Engineer: The target is a PARP-type domain-containing protein from Planctomycetia, possibly just one domain of it, and the binder is an antibody Fv, numbered sequentially along each chain.

Target: MALIFHGQSTCSICGGILQKTDQIVAFAAFIADKGDPLWRYSDSAMHETCVEEWVFRDEFLARYESAREWFRRVQRQYPTLEALGAALHDGHIEYPEK

Starting binder: VH: DVHLQESGPGLVKPSQSLSLTCYVTGYSITSGGYWTWIRQFPGNKLEWMGYISYYGYINYNPSLKNRISITRDTSKNQFFLKLNSVTAEDTASYYCAAGSSDDYLALDYWGQGTTLTVSS VL: QIVLTQSPAIMSASPGEKVTLTCSASSTVNSPGVYWYQQKPGSSPKLWIYSASNLASGVPARFSGSGSGTSYSLTISSLEAEDGASYFCHQGMAAPLTFGGGTKLEIK

Computed backbone of the complex, before any changes:
């Protein structure tokens, strides 16, 4: 989850200040490729109203949910960091976002 | 260099569907970009119709949502427009377009356009 | 949806004059702002200015763009005969994406 400092942090869509009274949504980092057009929005916060009209809304939310589903599945199967790290290293599982 | 070229029938009767193909060379439509259909009416007004993204996600103009379909064939590096139930108001030049820049839907590349006439 | 208004529809000017084309938005266009396209008769539109103020590749330095929020402009510092074209503004951040109605710039 992105860290939010109300009155200082900005919405990644509009650039406006995030106020304590705003309806805010935050996303954990899930896109690794800095060349991806949506990378700048991974690990960020947004006004909910900005998301509703956002041109990339459906793609971004679907990709984020896919990454979250992967983590939930993998955490059930590899409940320790050591087991997860070994499975990734050995190629038993692969993260869906590059 | 990225090159886009439209192909389609030119003339369609009212109530039928139009189908257009955009042929893309010089860049894979799955490597990036937002693969877009734009039309230009008589009188030069431009309308965004929708896109299919490099991830395969689709966004349509709400004014067309009940009649439009955008699809792709990644093995042929092509994407398609289908517009159902056409009327004379759908007479326009149809362009495929895309951007290769980090600046989202900045459309750097356009096909030459193909004119579609809806006439009985 | 964000309506982009370009007025007048037709503008005439002579070579050497400074020309400013305007684009008004019905609500704030989020950063990076609007894009501009140039279209000559018989040709497809060409990206001319992106992110409100950046010149596309091959665009002459006499062109500039400015603005933010609801008010944007394209300026030609010293008009040349080859600049006669239609110019469209466009916003690409809020769906549906929209274009202005265009301004046709005619060279006297």
């Amino acid at each position: 989850m992105a860290l939010i400092f109300h009155g200082q942090s900005t919405c990644s869509i509009c650039g406006g200040i995030l106020q304590k009274t705003d309806q805010i949504v935050a996303f954990a980092a899930f896109i690794a490729d800095k060349g991806d057009p949506l990378w700048r929005y991974s690990d960020s916060a947004m006004h909910e109203t900005c998301v509703e009209e956002w041109v990339f809304r459906d793609e971004f939310l679907a990709r984020y949910e896919s990454a979250r589903e992967w983590f939930r599945r993998v955490q059930r199967q590899y409940p320790t960091l050591e087991a997860l790290g070994a499975a990734l290293h050995d190629g038993h599982i692969e993260y869906p976002e590059k | 260099d990225v090159h886009l070229q439209e192909s389609g029938p030119g003339l369609v009767k009212p109530s039928q569907s139009l189908s257009l193909t955009c042929y893309v060379t010089g860049y894979s439509i799955t490597s990036g970009g937002y693969w877009t259909w734009i039309r230009q009416f008589p009188g030069n007004k431009l309308e965004w119709m929708g896109y299919i993204s490099y991830y395969g996600y689709i966004n349509y103009n709400p004014s067309l949502k009940n009649r439009i379909s955008i699809t792709r064939d990644t093995s042929k590096n092509q994407f398609f427009l289908k517009l159902n139930s056409v009327t004379a108001e759908d007479t326009a030049s149809y362009y495929c377009a895309a951007g290769s820049s980090d600046d989202y839907l900045a459309l750097d590349y356009w096909g030459q356009g193909t004119t579609l006439t809806v006439s009985s | 949806q964000i309506v982009l208004t370009q007025s007048p529809a037709i503008m005439s000017a002579s070579p050497g004059e400074k020309v400013t084309l305007t684009c008004s938005a019905s609500s704030t266009v989020n950063s990076p702002g609007v894009y501009w396209y140039q279209q000559k008769p018989g040709s497809s539109p060409k990206l001319w200015i992106y992110s409100a103020s950046n010149l596309a590749s091959g665009v002459p330095a006499r062109f500039s763009g400015s603005g933010s929020g609801t008010s944007y402009s394209l300026t030609i510092s010293s008009l040349e005969a080859e600049d006669g074209a239609s110019y469209f503004c466009h916003q690409g951040m809020a769906a549906p994406l929209t274009f202005g109605g265009g301004t046709k710039l005619e060279i006297k």

What is the site like?

Analyst: Target loops supply hydrophobic residues such as P37, V55 and F56, along with acidic D33 and D36. Helices add E53, E59, A62 and R63. All structures and binding changes here are computed rather than measured.

Engineer: The starting design is our reference until something beats it. Is heavy-chain Y55D with light-chain L97S at least as good?

Analyst: No, it is predicted to fall short. Heavy-chain Y55 in CDR-H2 lies against target R63 and hydrogen-bonds to E97, while light-chain L97 in CDR-L3 touches target V55. The variant has no reliable pose. Aspartate may be unwelcome near acidic E97, but the changes cannot be separated.

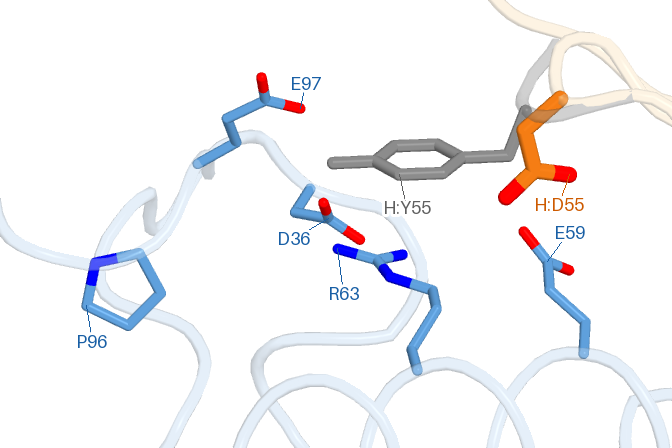
Heavy-chain Y55D near target R63 and E97, with the old side chain gray, the new one orange and target residues blue. These views use one predicted model apiece and draw its polar contacts as dashes; only those that persist from model to model count as bonds in the text.

Engineer: Does heavy-chain Y34H/Y54A/N59D/Y104F make the binder stick better?

Analyst: No, predicted binding is far worse, and the binder cannot be placed with confidence. In the reference, heavy-chain Y34 hydrogen-bonds to target E59, Y54 to D36 and R63, N59 to the V55 backbone, and Y104 to R40 and Y41. Those tyrosines also surround target P37. Disturbing so much together may be the problem.

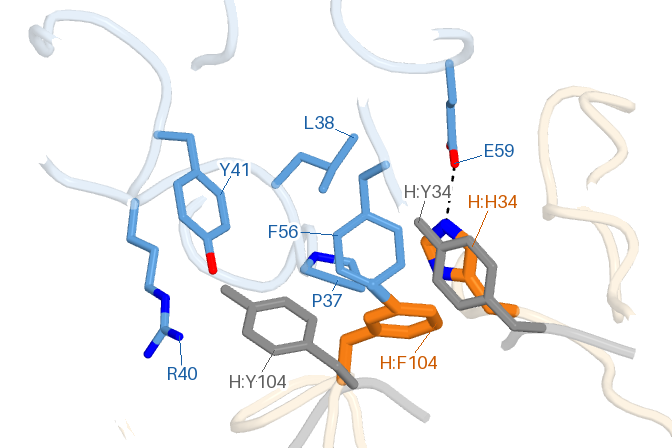
Heavy-chain Y34H/Y104F with target P37, R40, Y41, F56 and E59.

Engineer: Evaluate the effect on affinity of heavy-chain N59A/Y104H with light-chain A95V/L97S.

Analyst: Predicted affinity increases, making this the reference. Light-chain V95 keeps the backbone hydrogen bond to target E53 and adds packing against V55, which light-chain S97 no longer contacts. Heavy-chain A59 gives up the bond to the V55 backbone, and H104 in CDR-H3 retains only P37. Valine against valine is a plausible gain, though no change is isolated.

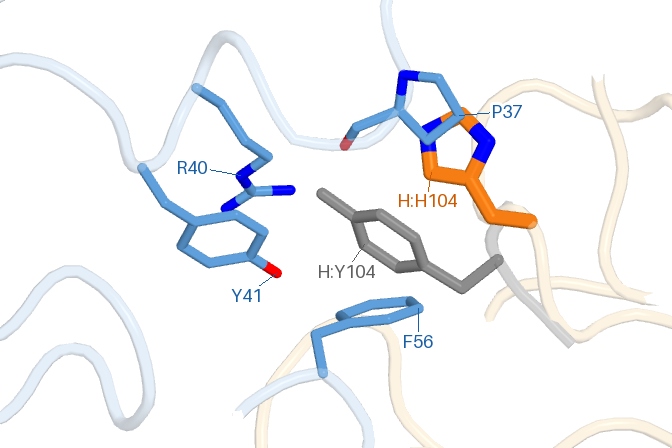
Heavy-chain Y104H with target P37, R40, Y41 and F56.

Engineer: What happens to binding with heavy-chain A59N?

Analyst: It likely goes down. Asparagine restores the CDR-H2 hydrogen bond to the target V55 backbone, and heavy-chain Y54 gains packing on D36, so the contacts do not explain the drop. Perhaps the bond fails to repay the cost of stripping water from the amide. We keep alanine.

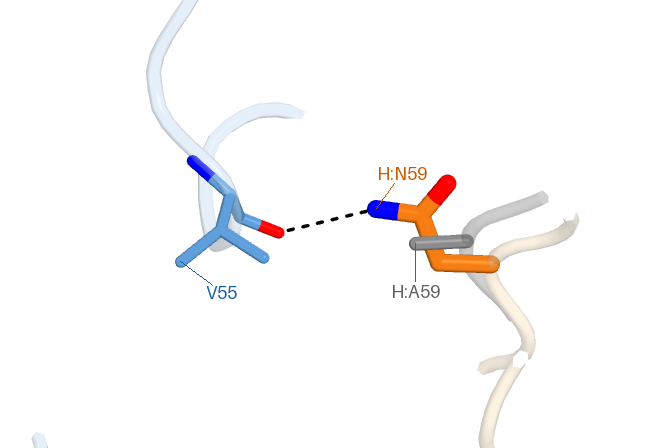
Heavy-chain A59N beside target V55.

Engineer: Does heavy-chain Y34F/Y55F with light-chain S31T/G92S hold its own against the reference?

Analyst: No, it falls far short in the prediction, with no dependable pose. The phenylalanines lack the hydroxyls that suit the tyrosines' bonds to target E59 and E97. Light-chain S31 and G92 only graze target I13 and V55, respectively. I suspect the missing hydroxyls, although crowding from the light-chain changes is also possible.

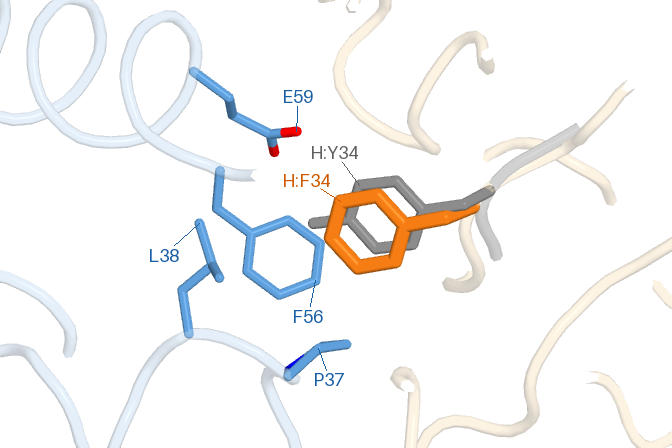
Heavy-chain Y34F with target P37, F56 and E59.

Engineer: Does heavy-chain Y55E with light-chain M93Y improve binding?

Analyst: No, it makes modelled binding worse. Light-chain Y93 keeps its backbone bond to target V55 and adds packing on I13 and C14. But heavy-chain E55 loses target R63 and E97, merely brushing K98, and neighbouring Y54 loses its bonds to D36 and R63. The CDR-H2 losses seem to outweigh the gains.

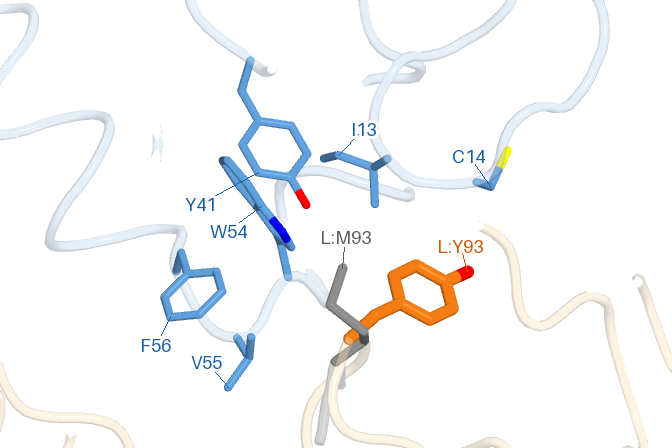
Light-chain M93Y with target I13, C14 and V55.

Engineer: How does heavy-chain G32R affect affinity?

Analyst: Computed affinity increases, and this becomes the reference. The CDR-H1 glycine makes no lasting contact. Arginine forms a salt bridge with target D33, hydrogen-bonds to the G35 backbone and lies along D36 and P37. A long, positive side chain suits this acidic loop, and here the change stands alone.

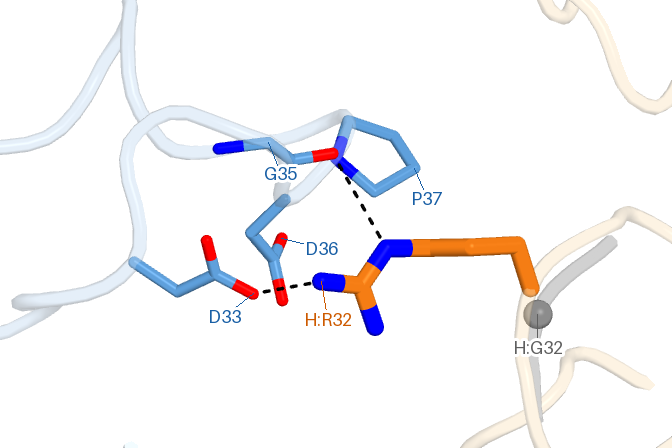
Heavy-chain G32R with target D33, G35, D36 and P37.

Engineer: What happens with heavy-chain R32L/Y57F/H104V and light-chain S31D?

Analyst: Binding likely goes down. Heavy-chain L32 touches target P37 but loses the salt bridge and the other loop contacts, which is the likeliest cause. Heavy-chain F57 still covers target E59, A62 and R63, and V104 still meets P37. Light-chain D31 loses a faint contact with target I13.

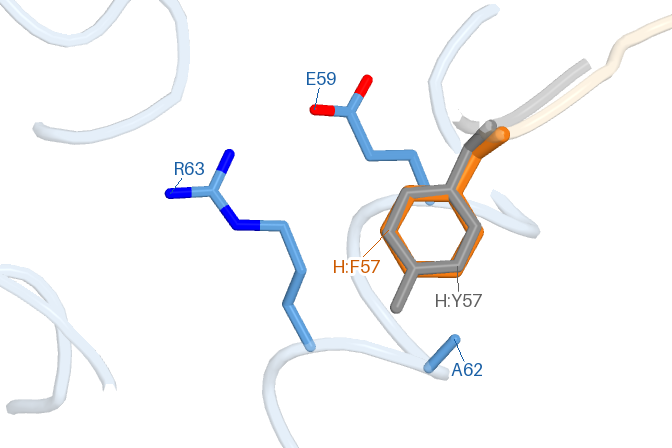
Heavy-chain Y57F with target E59, A62 and R63.

Engineer: Is heavy-chain A59T at least as good as the reference?

Analyst: Yes, it is predicted to roughly match it. Alanine only skims target V55, and threonine skims V55 and D58, apparently adding little. The reference keeps alanine.

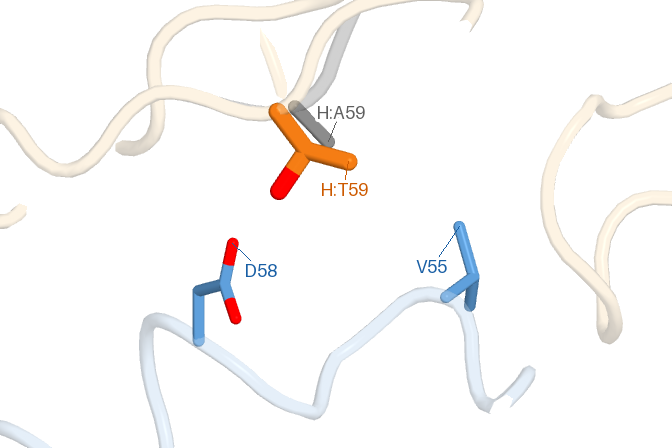
Heavy-chain A59T with target V55 and D58.

Engineer: Does heavy-chain H104F give a tighter hold?

Analyst: No, predicted binding stays roughly where it is. Phenylalanine keeps histidine's contact with target P37 and also reaches F56. The added aromatic packing brings no clear benefit, so histidine stays.

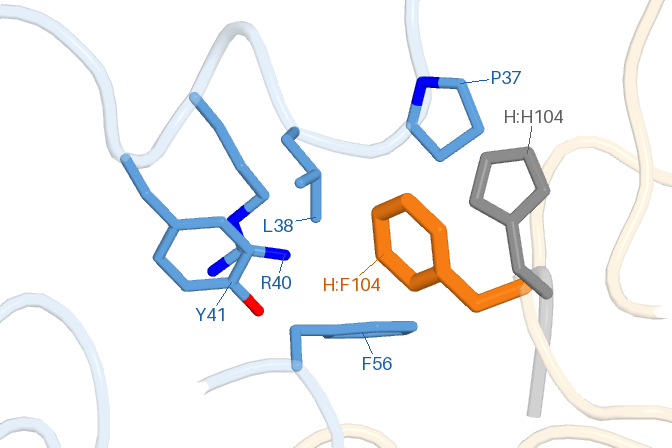
Heavy-chain H104F with target P37 and F56.

Engineer: Assess heavy-chain Y51I/Y57D with light-chain G92A/V95L.

Analyst: Predicted affinity decreases sharply, and no trustworthy pose emerges. The variant removes heavy-chain Y51's bond to the target V55 backbone and replaces the Y57 ring with a negative charge near target E59. Both light-chain changes add bulk beside V55. Repulsion or crowding could be responsible.

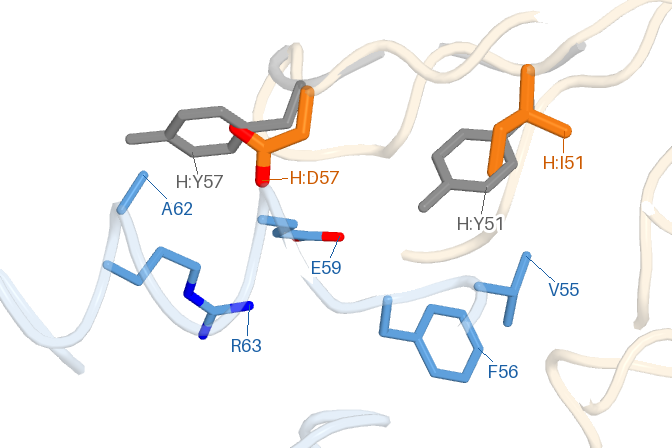
Heavy-chain Y57D/Y51I laid onto the earlier design's pose, with target V55, E59, A62 and R63.

Engineer: Where does binding go with heavy-chain Y51H/H104N?

Analyst: It likely stays put, and so does the reference. Heavy-chain H51 loses the bond to target V55 and hardly touches it, while N104 contacts both P37 and F56. Either the Y51 bond is dispensable or the changes offset each other.

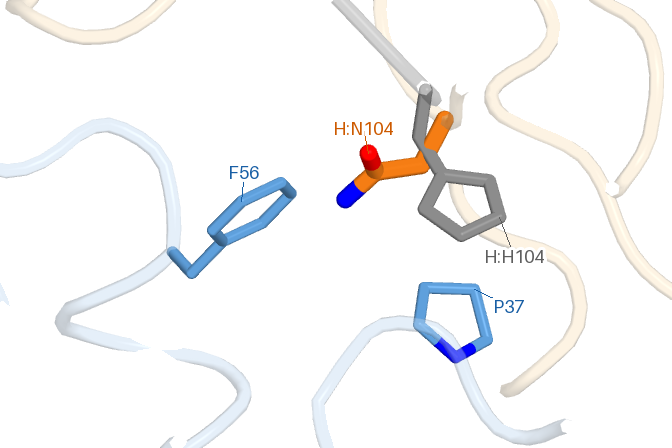
Heavy-chain H104N with target P37 and F56.

Engineer: Does heavy-chain R32N/Y57T/H104L with light-chain M93I clear the bar?

Analyst: No, it is predicted to miss by a wide margin. Heavy-chain N32 keeps only target P37, and T57 keeps E59 but loses A62 and R63. Heavy-chain L104 adds target F56, and light-chain I93 preserves the backbone bond to V55. Losing the salt bridge and the ring's coverage of the helix together probably does the damage.

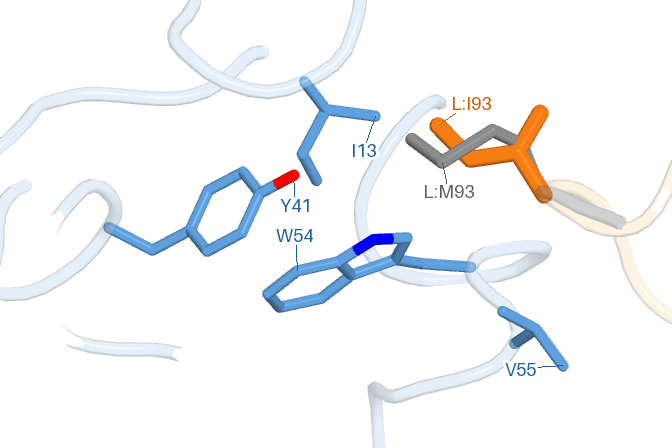
Light-chain M93I with target I13, W54 and V55.

Engineer: Does light-chain N30Y strengthen binding?

Analyst: No, modelled binding is about the same. Asparagine and tyrosine at this CDR-L1 position both rest against target I13 and C14, so the ring finds no new partner. We keep asparagine.

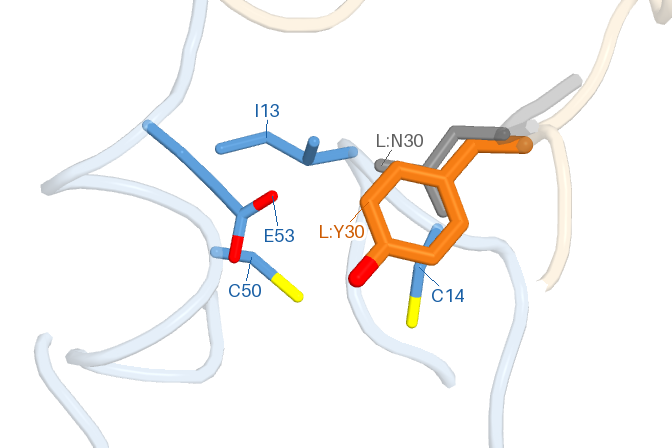
Light-chain N30Y with target I13 and C14.

Engineer: Evaluate heavy-chain I58P/H104Y.

Analyst: Predicted affinity increases, giving a new reference. Heavy-chain P58 lightly touches target D58, where isoleucine has no steady contact. Heavy-chain Y104 meets P37 as histidine does, without regaining the original bonds to R40 and Y41. The contacts explain little. Proline may stiffen CDR-H2, or tyrosine may fit better.

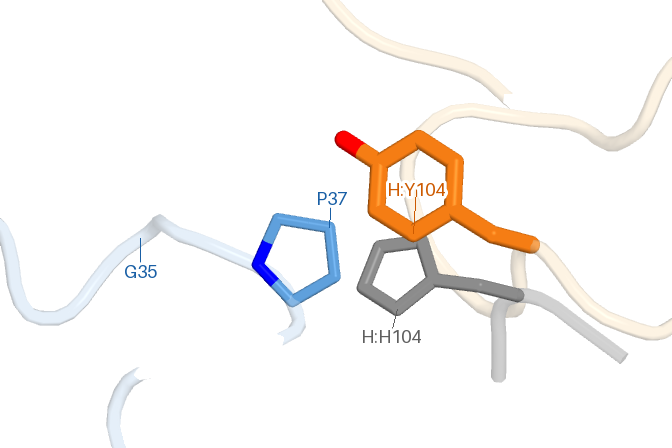
Heavy-chain H104Y with target G35 and P37.

Engineer: What happens with heavy-chain Y34N/S53G/Y104W and light-chain N30S?

Analyst: Binding likely goes down a long way. Heavy-chain N34 and G53 both lose their hydrogen bonds to target E59, and heavy-chain positions 34 and 54 stop packing on P37. Light-chain S30 loosens contact with target C14. Heavy-chain W104 adds target L38 and F56, but that and gains elsewhere apparently cannot replace the hold on E59 and P37.

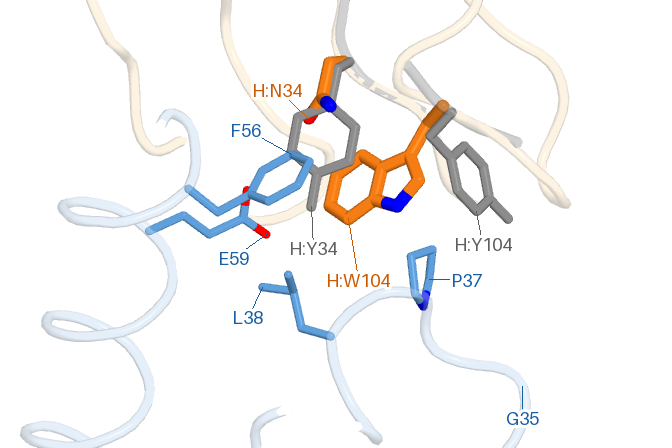
Heavy-chain Y34N/Y104W with target P37, L38, F56 and E59.

Engineer: Which design comes out best overall?

Analyst: The one carrying heavy-chain G32R/I58P/N59A and light-chain A95V/L97S, with heavy-chain position 104 back at tyrosine. It is predicted to bind far better than the start, with moderate confidence in its interface.

Final binder: VH: DVHLQESGPGLVKPSQSLSLTCYVTGYSITSRGYWTWIRQFPGNKLEWMGYISYYGYPAYNPSLKNRISITRDTSKNQFFLKLNSVTAEDTASYYCAAGSSDDYLALDYWGQGTTLTVSS VL: QIVLTQSPAIMSASPGEKVTLTCSASSTVNSPGVYWYQQKPGSSPKLWIYSASNLASGVPARFSGSGSGTSYSLTISSLEAEDGASYFCHQGMAVPSTFGGGTKLEIK

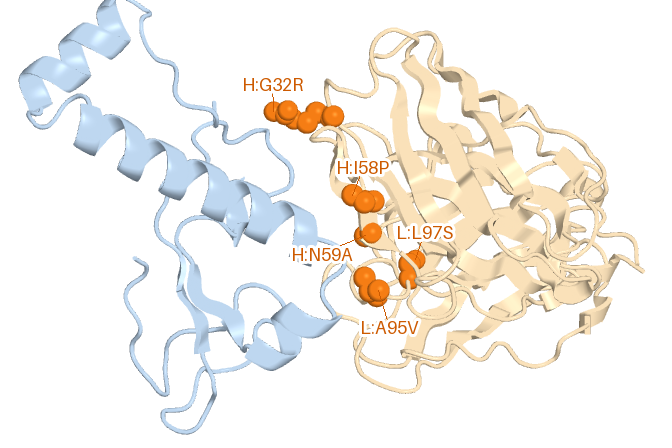
The final complex, with the target pale blue, the binder pale orange and side chains that differ from the start as orange spheres.

Engineer: So what does this target want from a binder?

Analyst: The predictions favor arginine at heavy-chain position 32, reaching target D33, and a small residue, alanine or threonine, at heavy-chain 59. They also favor keeping the hydrogen-bonding side chains and rings of the heavy-chain loops: Y34 and S53 for target E59, Y54 for D36 and R63, Y55 for E97, and Y57 against the helix. Evidence for that group comes only from combined changes.

Light-chain positions 93 and 95 supply backbone bonds to target V55 and E53, with light-chain V95 adding hydrophobic contact on V55. Heavy-chain 104 covers target P37 and tolerates several side chains, with tyrosine alongside heavy-chain P58 faring best.

The predictions argue against asparagine at heavy-chain 59 and, less directly, against acidic residues at heavy-chain 55 or 57 or giving up the hold on target E59. Extra contact with target F56 or the I13 loop does not by itself promise stronger predicted binding.